# Reshaping a minibinder for a cyanobacterial mobile element protein

The target is a mobile element protein from Cyanophyceae.

Target sequence: MLIIDEADRLKPKTFADVRDIYDLGIAVVLVGTERLDTVIKKDEQVYNRFRACYSFGTLTGNSLIKVVEIWEKQVLCLPLPSNLAQKSMMQVIAQSTRGYIGLIDMILKEAAIRTLQKGNKKIDLNTLKEVAQEYK

Starting binder sequence: QRRRSRYAGRNMRIWLALYRNGNGKPMSLRDFVKELAREHGLYDSFIDYIDSIEDDEDEEEALGLFLALLLLSQ

The predicted pose of the binder on its target:
Amino acid sequence: MLIIDEADRLKPKTFADVRDIYDLGIAVVLVGTERLDTVIKKDEQVYNRFRACYSFGTLTGNSLIKVVEIWEKQVLCLPLPSNLAQKSMMQVIAQSTRGYIGLIDMILKEAAIRTLQKGNKKIDLNTLKEVAQEYK
Amino acid sequence: QRRRSRYAGRNMRIWLALYRNGNGKPMSLRDFVKELAREHGLYDSFIDYIDSIEDDEDEEEALGLFLALLLLSQ
């Protein structure tokens, strides 16, 4: 399996190499910003080899809540439930992350780390606010 | 100061070229994400997550979200 981050910055020659690696029977994952879609679609031979595309735009409403719940349960794994999906927490999360999945990941992980450093077993609102302010 | 995510203020895109040319059998999205979760030491988490998906939920969307989780955990 080959995972390439920042694949939107790859040169056309490198995309030909990616195609050749896939043709050897190796699964390929390309990760990038919105520009990646444009770069892949310009080369029909590359485009035809890809079967799925996931787009994580700005997350709002129920989508944001679902992502926060999944991160709390599967990524943070703190000893006690933090209940990050409650209204007060979600207001901080929505404002600080603006719905970007990368910011959600960074802010929640840092909040969990800081919680453990304080000797606490769950994220409280104050800790979440402290971290959120650093990511402004 | 940890590595700042490139997706901290940008939309994330994930393109997959799943195994087609190997044994002539395409790898399913579920099997691909399961194998990736195993490589990340998150196999049990993946199984619990997949078992929690209700019949009326979109499994493909749920798999994509877990895939993003795995890729951001690197």

Every structure and outcome here reflects how a prediction model sees the interface, and none comes from a laboratory.

## The binder's helices and central strand

Round 1 changes R to S at position 4, in the binder's first helix, and predicted affinity rises. The arginine lies against target M106 and Y135, whereas the serine keeps M106 and forms a hydrogen bond with target D105. Next door, binder R3 gains a salt bridge to target D5. Shedding a long, charged side chain may help this helix settle. S4 is carried forward.

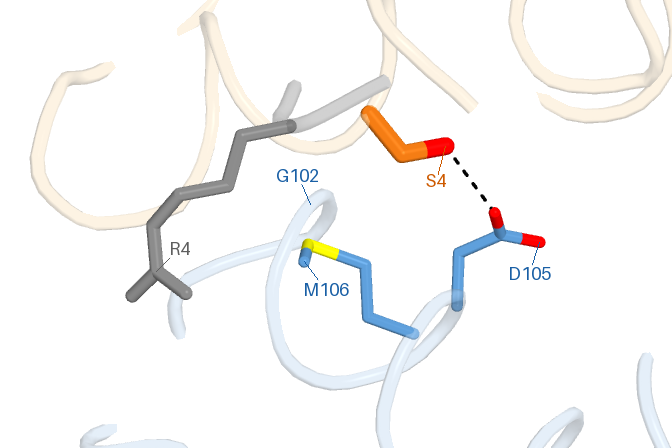
R to S at position 4 near target G102, D105 and M106, with the old binder laid onto the new pose, the old side chain gray, the new one orange and target residues blue. Throughout, dashed lines are the polar contacts of just the one model drawn; the text goes by what most predictions agree on, which may be fewer bonds.

Round 2 swaps D for Q at position 48, in the third helix. Predicted affinity holds steady. A salt bridge to target K73 gives way to faint contact with K73 and Q74, so that charge pair seems to contribute little. D48 stays.

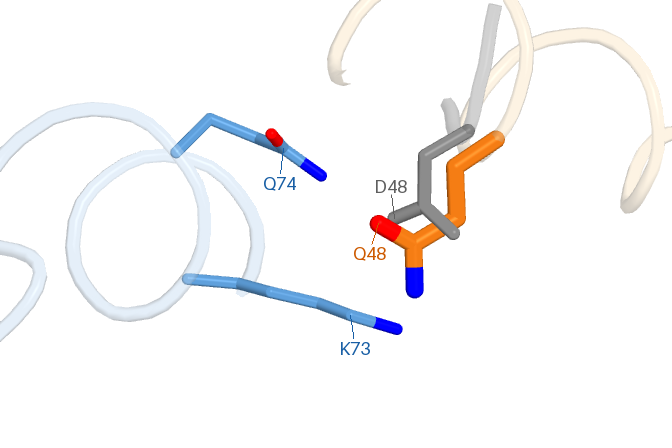
D to Q at position 48, beside target K73 and Q74.

In round 3, L to I at position 16 leaves expected binding unchanged. Both residues make backbone hydrogen bonds from the binder's strand to target R51 and A52, and both rest on target V29 and Y54. Losing the packing against A52 has no evident cost, and L16 remains.

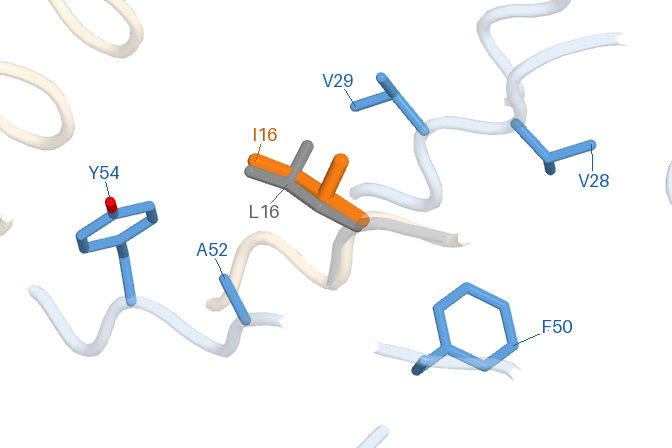
L to I at position 16, among target V29, A52 and Y54.

Round 4 combines S to W at position 4, L to D at position 16 and F to V at position 32. The result is expected to be a much weaker binder. W4 loses the hydrogen bond to target D105. D16 trades packing on target V29, A52 and Y54 for a salt bridge to R51, while V32 keeps target M1 but no longer reaches A27 or V29. Uncovering the nonpolar patch around V29 is a plausible cause, though no substitution is isolated. All are discarded.

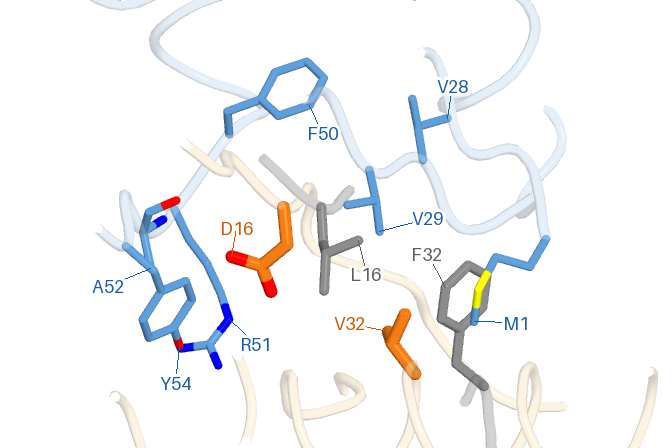
L to D at position 16 and F to V at position 32, with target M1, V29, R51 and Y54.

Round 5 brings L to I at position 29, F to R at position 32 and A to F at position 68, and predicted affinity falls steeply. Beforehand, binder L29 meets target Y54, binder F32 covers target M1, A27 and V29, and binder A68 sits against target F56. The variant cannot be placed reliably, so its contacts are unknown. A charge on a nonpolar patch or crowding at position 68 could be responsible. The best design so far stands.

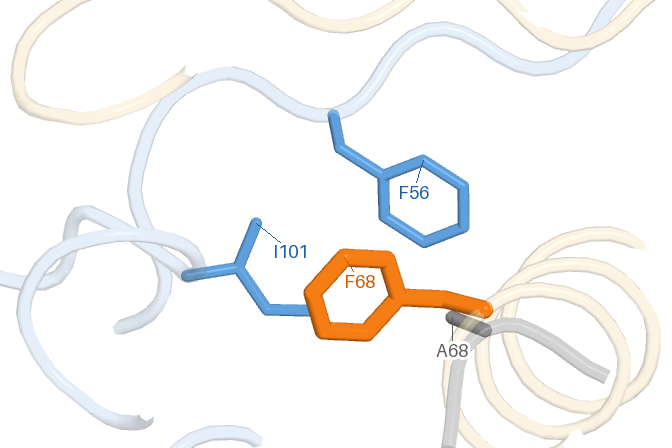
A to F at position 68, with target F56 and I101.

Round 6 makes R to S at position 3, A to L at position 17 and F to N at position 66. A weaker binder is expected. S3 gives up the salt bridge to target D5, L17 adds contact with target V28 and R49, and N66 only grazes target I70. Binder Y49 also leaves I70. Since F66 has no steady target contact, its removal might act through the binder's own fold, but the effects cannot be separated. None is kept.

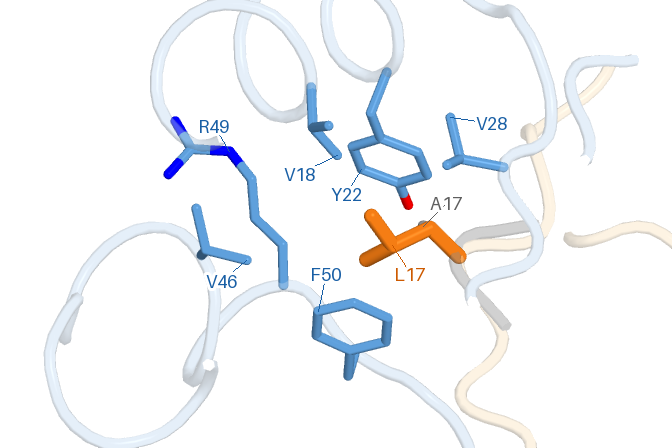
A to L at position 17, near target Y22, V28, R49 and F50.

With L to F at position 71, in the fourth helix, round 7 leaves predicted affinity level. The ring keeps target I3 and extends to D5 and V31, while binder R3 loses its salt bridge to D5. Gain and loss may cancel, or both may be minor. L71 is retained.

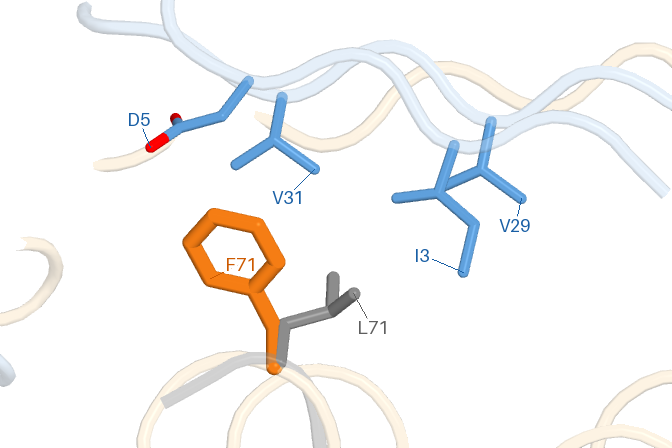
L to F at position 71, against target I3, D5 and V31.

Round 8 joins S to I at position 4, S to N at position 45 and Y to S at position 49. Expected binding is about the same. I4 keeps target M106 but loses D105, N45 hydrogen bonds to the backbone of target K73, and S49 still touches target I70. In this combination, neither the hydrogen bond at position 4 nor the ring at 49 appears essential. The set is not adopted.

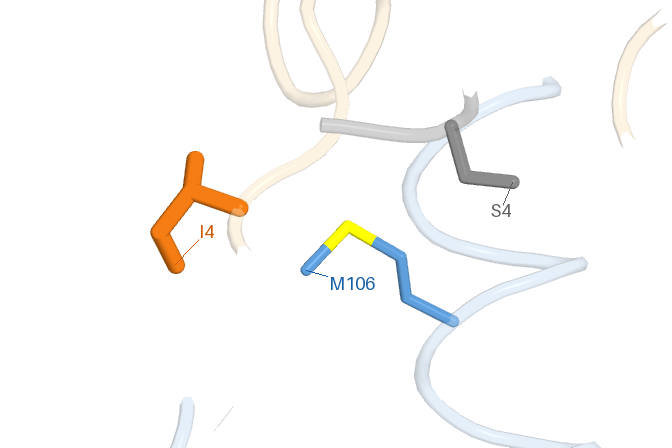
S to I at position 4 beside target M106, with the old binder laid onto the new pose.

## The loop into the strand and the surfaces around it

Round 9 turns N to S at position 11, in the loop before the strand, giving what is expected to be a stronger binder. The asparagine rests on target G57, while the serine only skims G32, T33, E34, F56 and G57. Binder M12 also loses its packing on target F56. These contacts do not explain the gain. S11 joins S4 in the best design so far.

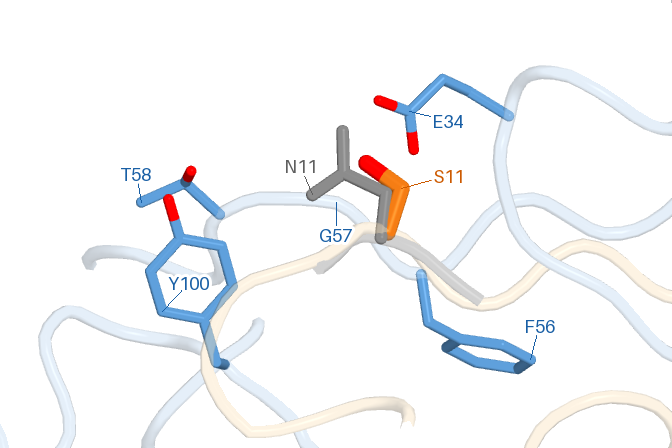
N to S at position 11, near target E34, F56 and G57.

Round 10 introduces R to H at position 3 and L to E at positions 71 and 72. Predicted affinity falls sharply. Binder L71 normally meets target I3 and V31, and binder L72 meets target W71, I101 and D105. The glutamates lose the nonpolar contacts and sit near the negative charges of target D5 and D105, and H3 lacks the salt bridge to D5. Lost burial and repulsion probably outweigh a new salt bridge from E72 to target K109. The substitutions are dropped.

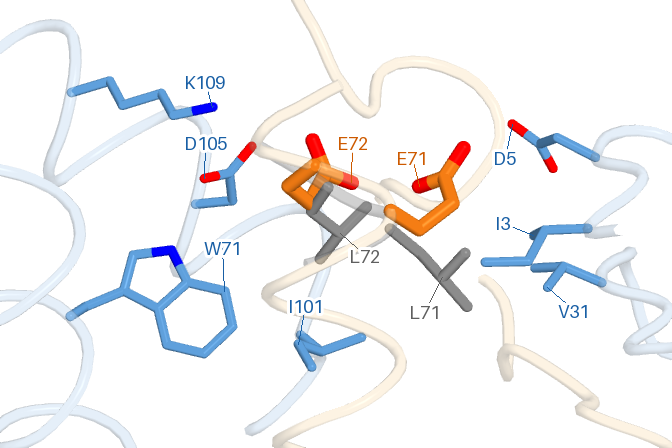
L to E at positions 71 and 72, with target I3, D5, V31, W71, D105 and K109.

In round 11, W to F at position 15 has no clear effect on predicted affinity. Phenylalanine stays against target L36, D37, I40, F50 and C53, but loses K41, Y47 and the hydrogen bond to D37. A smaller aromatic ring seems sufficient for this largely nonpolar pocket. W15 stays.

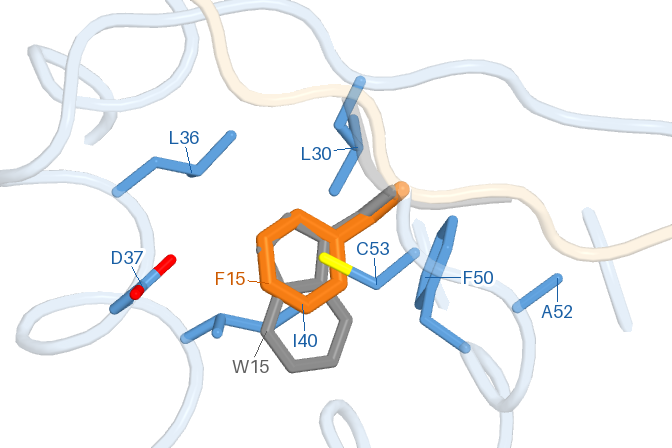
W to F at position 15, among target L36, D37, I40, F50 and C53.

Round 12 changes E to Y at position 35, in the second helix, and the design is expected to bind about as well. The glutamate just brushes target M1, and the tyrosine finds no lasting partner, so its larger surface apparently goes unused. E35 remains.

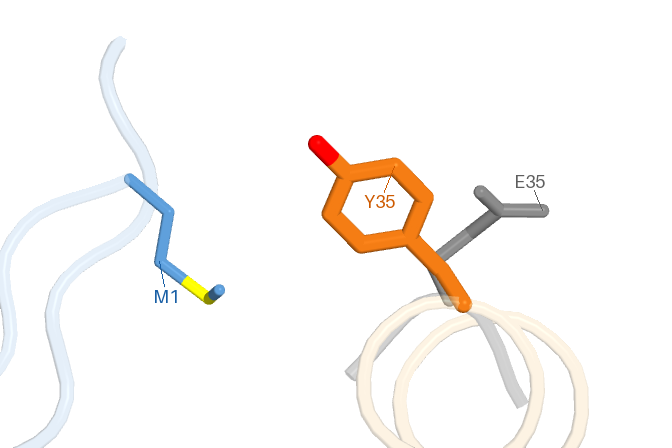
E to Y at position 35, near target M1.

Round 13 combines R to T at position 13, I to V at position 14 and A to T at position 17. Predicted affinity rises. T13 gives up a salt bridge to target D37 and a hydrogen bond to S55, and V14 loses packing on target Y54 and F56, yet both keep their backbone hydrogen bonds. T17 adds packing on target V28 and a hydrogen bond to its backbone. Nearby, binder L18 now meets target R51 and A52, and binder M12 regains target F56.

Threonine and valine branch close to the backbone and tend to suit extended chains, so the strand may sit better, although no single substitution can take the credit. All three are carried forward.

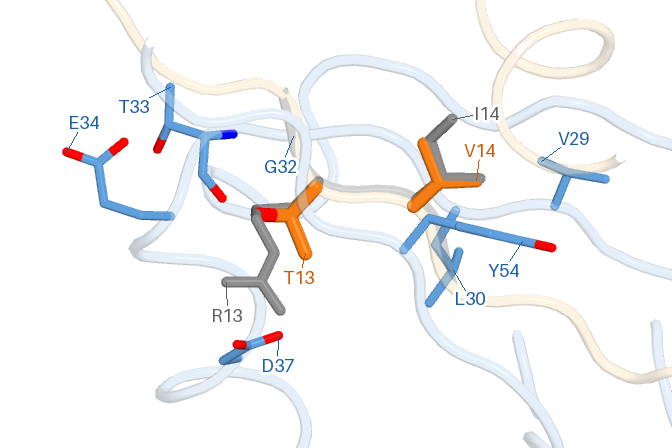
R to T at position 13 and I to V at position 14, with target G32, D37 and Y54.

## The third helix, the aromatic pocket and the rim

Round 14 makes Y to R at position 49, and a far weaker binder is expected. The tyrosine lies on target I70, whereas the arginine leaves it to hydrogen bond with Q74. In the fourth helix, binder E60 and G64 lose backbone hydrogen bonds to target Y54, and binder L67 loses its packing there. Serine kept I70 and was tolerated within round 8, so the trouble may be the new charge or shifted helices more than the missing ring. Y49 stays.

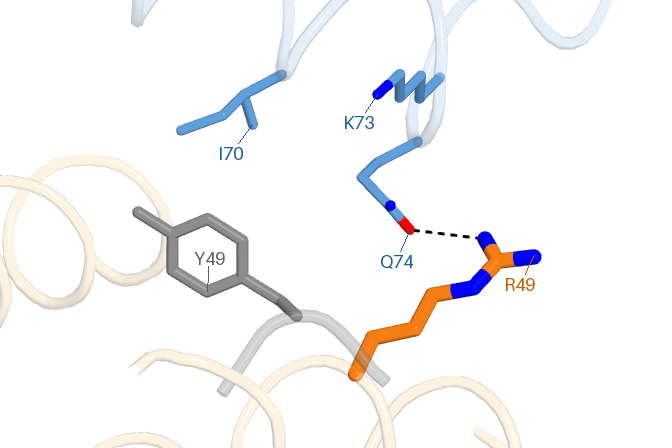
Y to R at position 49, beside target I70, K73 and Q74.

Round 15 repeats W to F at position 15, now on the altered strand, and predicted affinity is again unmoved. Contact with target K41 and the hydrogen bond to D37 disappear, while the rest of the pocket stays engaged. This supports the inference that filling the pocket matters more than that bond. W15 is kept.

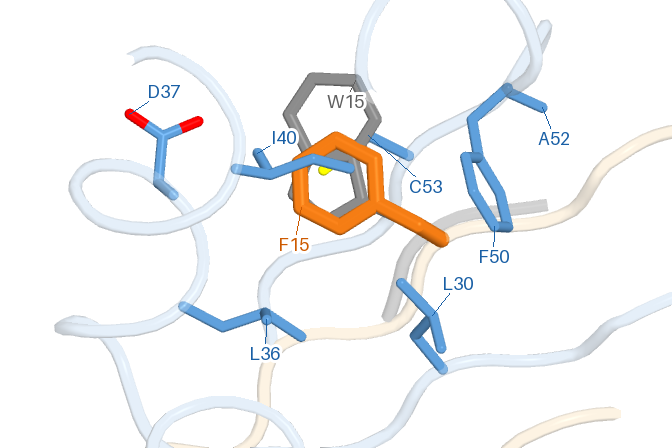
W to F at position 15, with target L30, L36, I40 and F50.

For S to K at position 45, round 16 predicts much the same affinity. The serine hardly reaches target Q74, and the lysine hydrogen bonds to its backbone. Such a bond may offer little over bonding with water. The substitution is set aside.

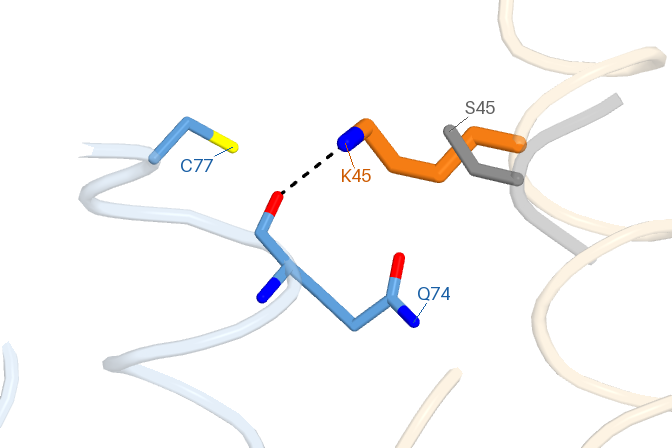
S to K at position 45, near target Q74 and C77.

Round 17, S to A at position 52, is expected to bind no more strongly or weakly. Only a glancing contact with target K73 is lost, suggesting that the hydroxyl does little at the interface. S52 remains.

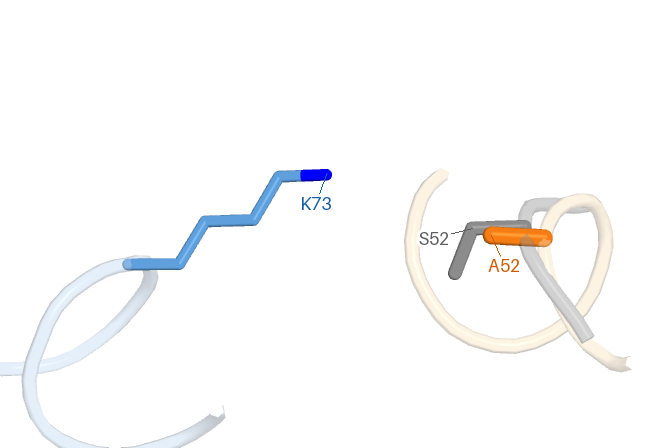
S to A at position 52, beside target K73.

Round 18 exchanges R for K at position 10, and predicted affinity stays where it is. Both side chains rest on target T33. The lysine avoids the arginine's close approach to the like-charged target R9, so that repulsion is probably mild. R10 is retained.

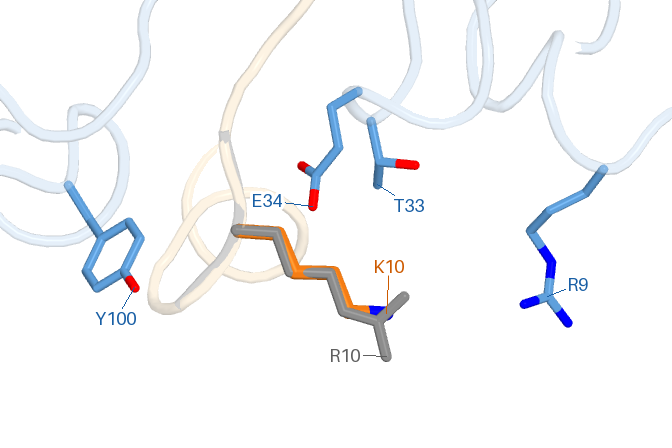
R to K at position 10, near target R9 and T33.

## The whole interface

The best design overall comes from round 13 and is expected to be a much stronger binder than the starting one. It carries R to S at position 4, N to S at position 11, R to T at position 13, I to V at position 14 and A to T at position 17, and its interface is modelled with confidence.

Final binder sequence: QRRSSRYAGRSMTVWLTLYRNGNGKPMSLRDFVKELAREHGLYDSFIDYIDSIEDDEDEEEALGLFLALLLLSQ

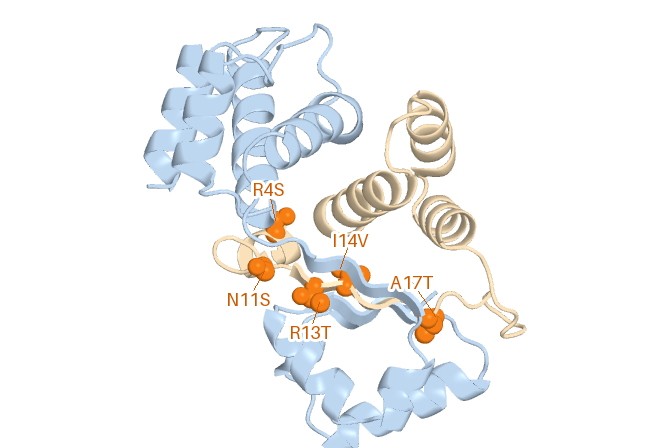
The final complex, with the target pale blue, the binder pale orange and side chains that differ from the start as orange spheres.

The predictions favor a binder whose positions 12 to 17 pair backbone to backbone with the target's strands. Position 15 suits an aromatic ring, W or F, and position 16 a branched nonpolar residue, L or I. Serine is favored over the starting residues at 4 and 11, and T13, V14 and T17 are favored as a set.

Around the strand, the favored designs keep nonpolar cover: binder F32 over target V29, binder A68 against target F56, binder L71 on target I3 and V31, and binder L72 on target W71 and I101. They also keep position 49 in touch with target I70.

The predictions argue against arginine at 49 and, from combined substitutions only, against charges at 16, 32, 71 and 72 or bulk at 68. The peripheral substitutions at 10, 35, 45, 48 and 52 make little difference, so an extra polar contact at the rim is no sure route to higher predicted affinity.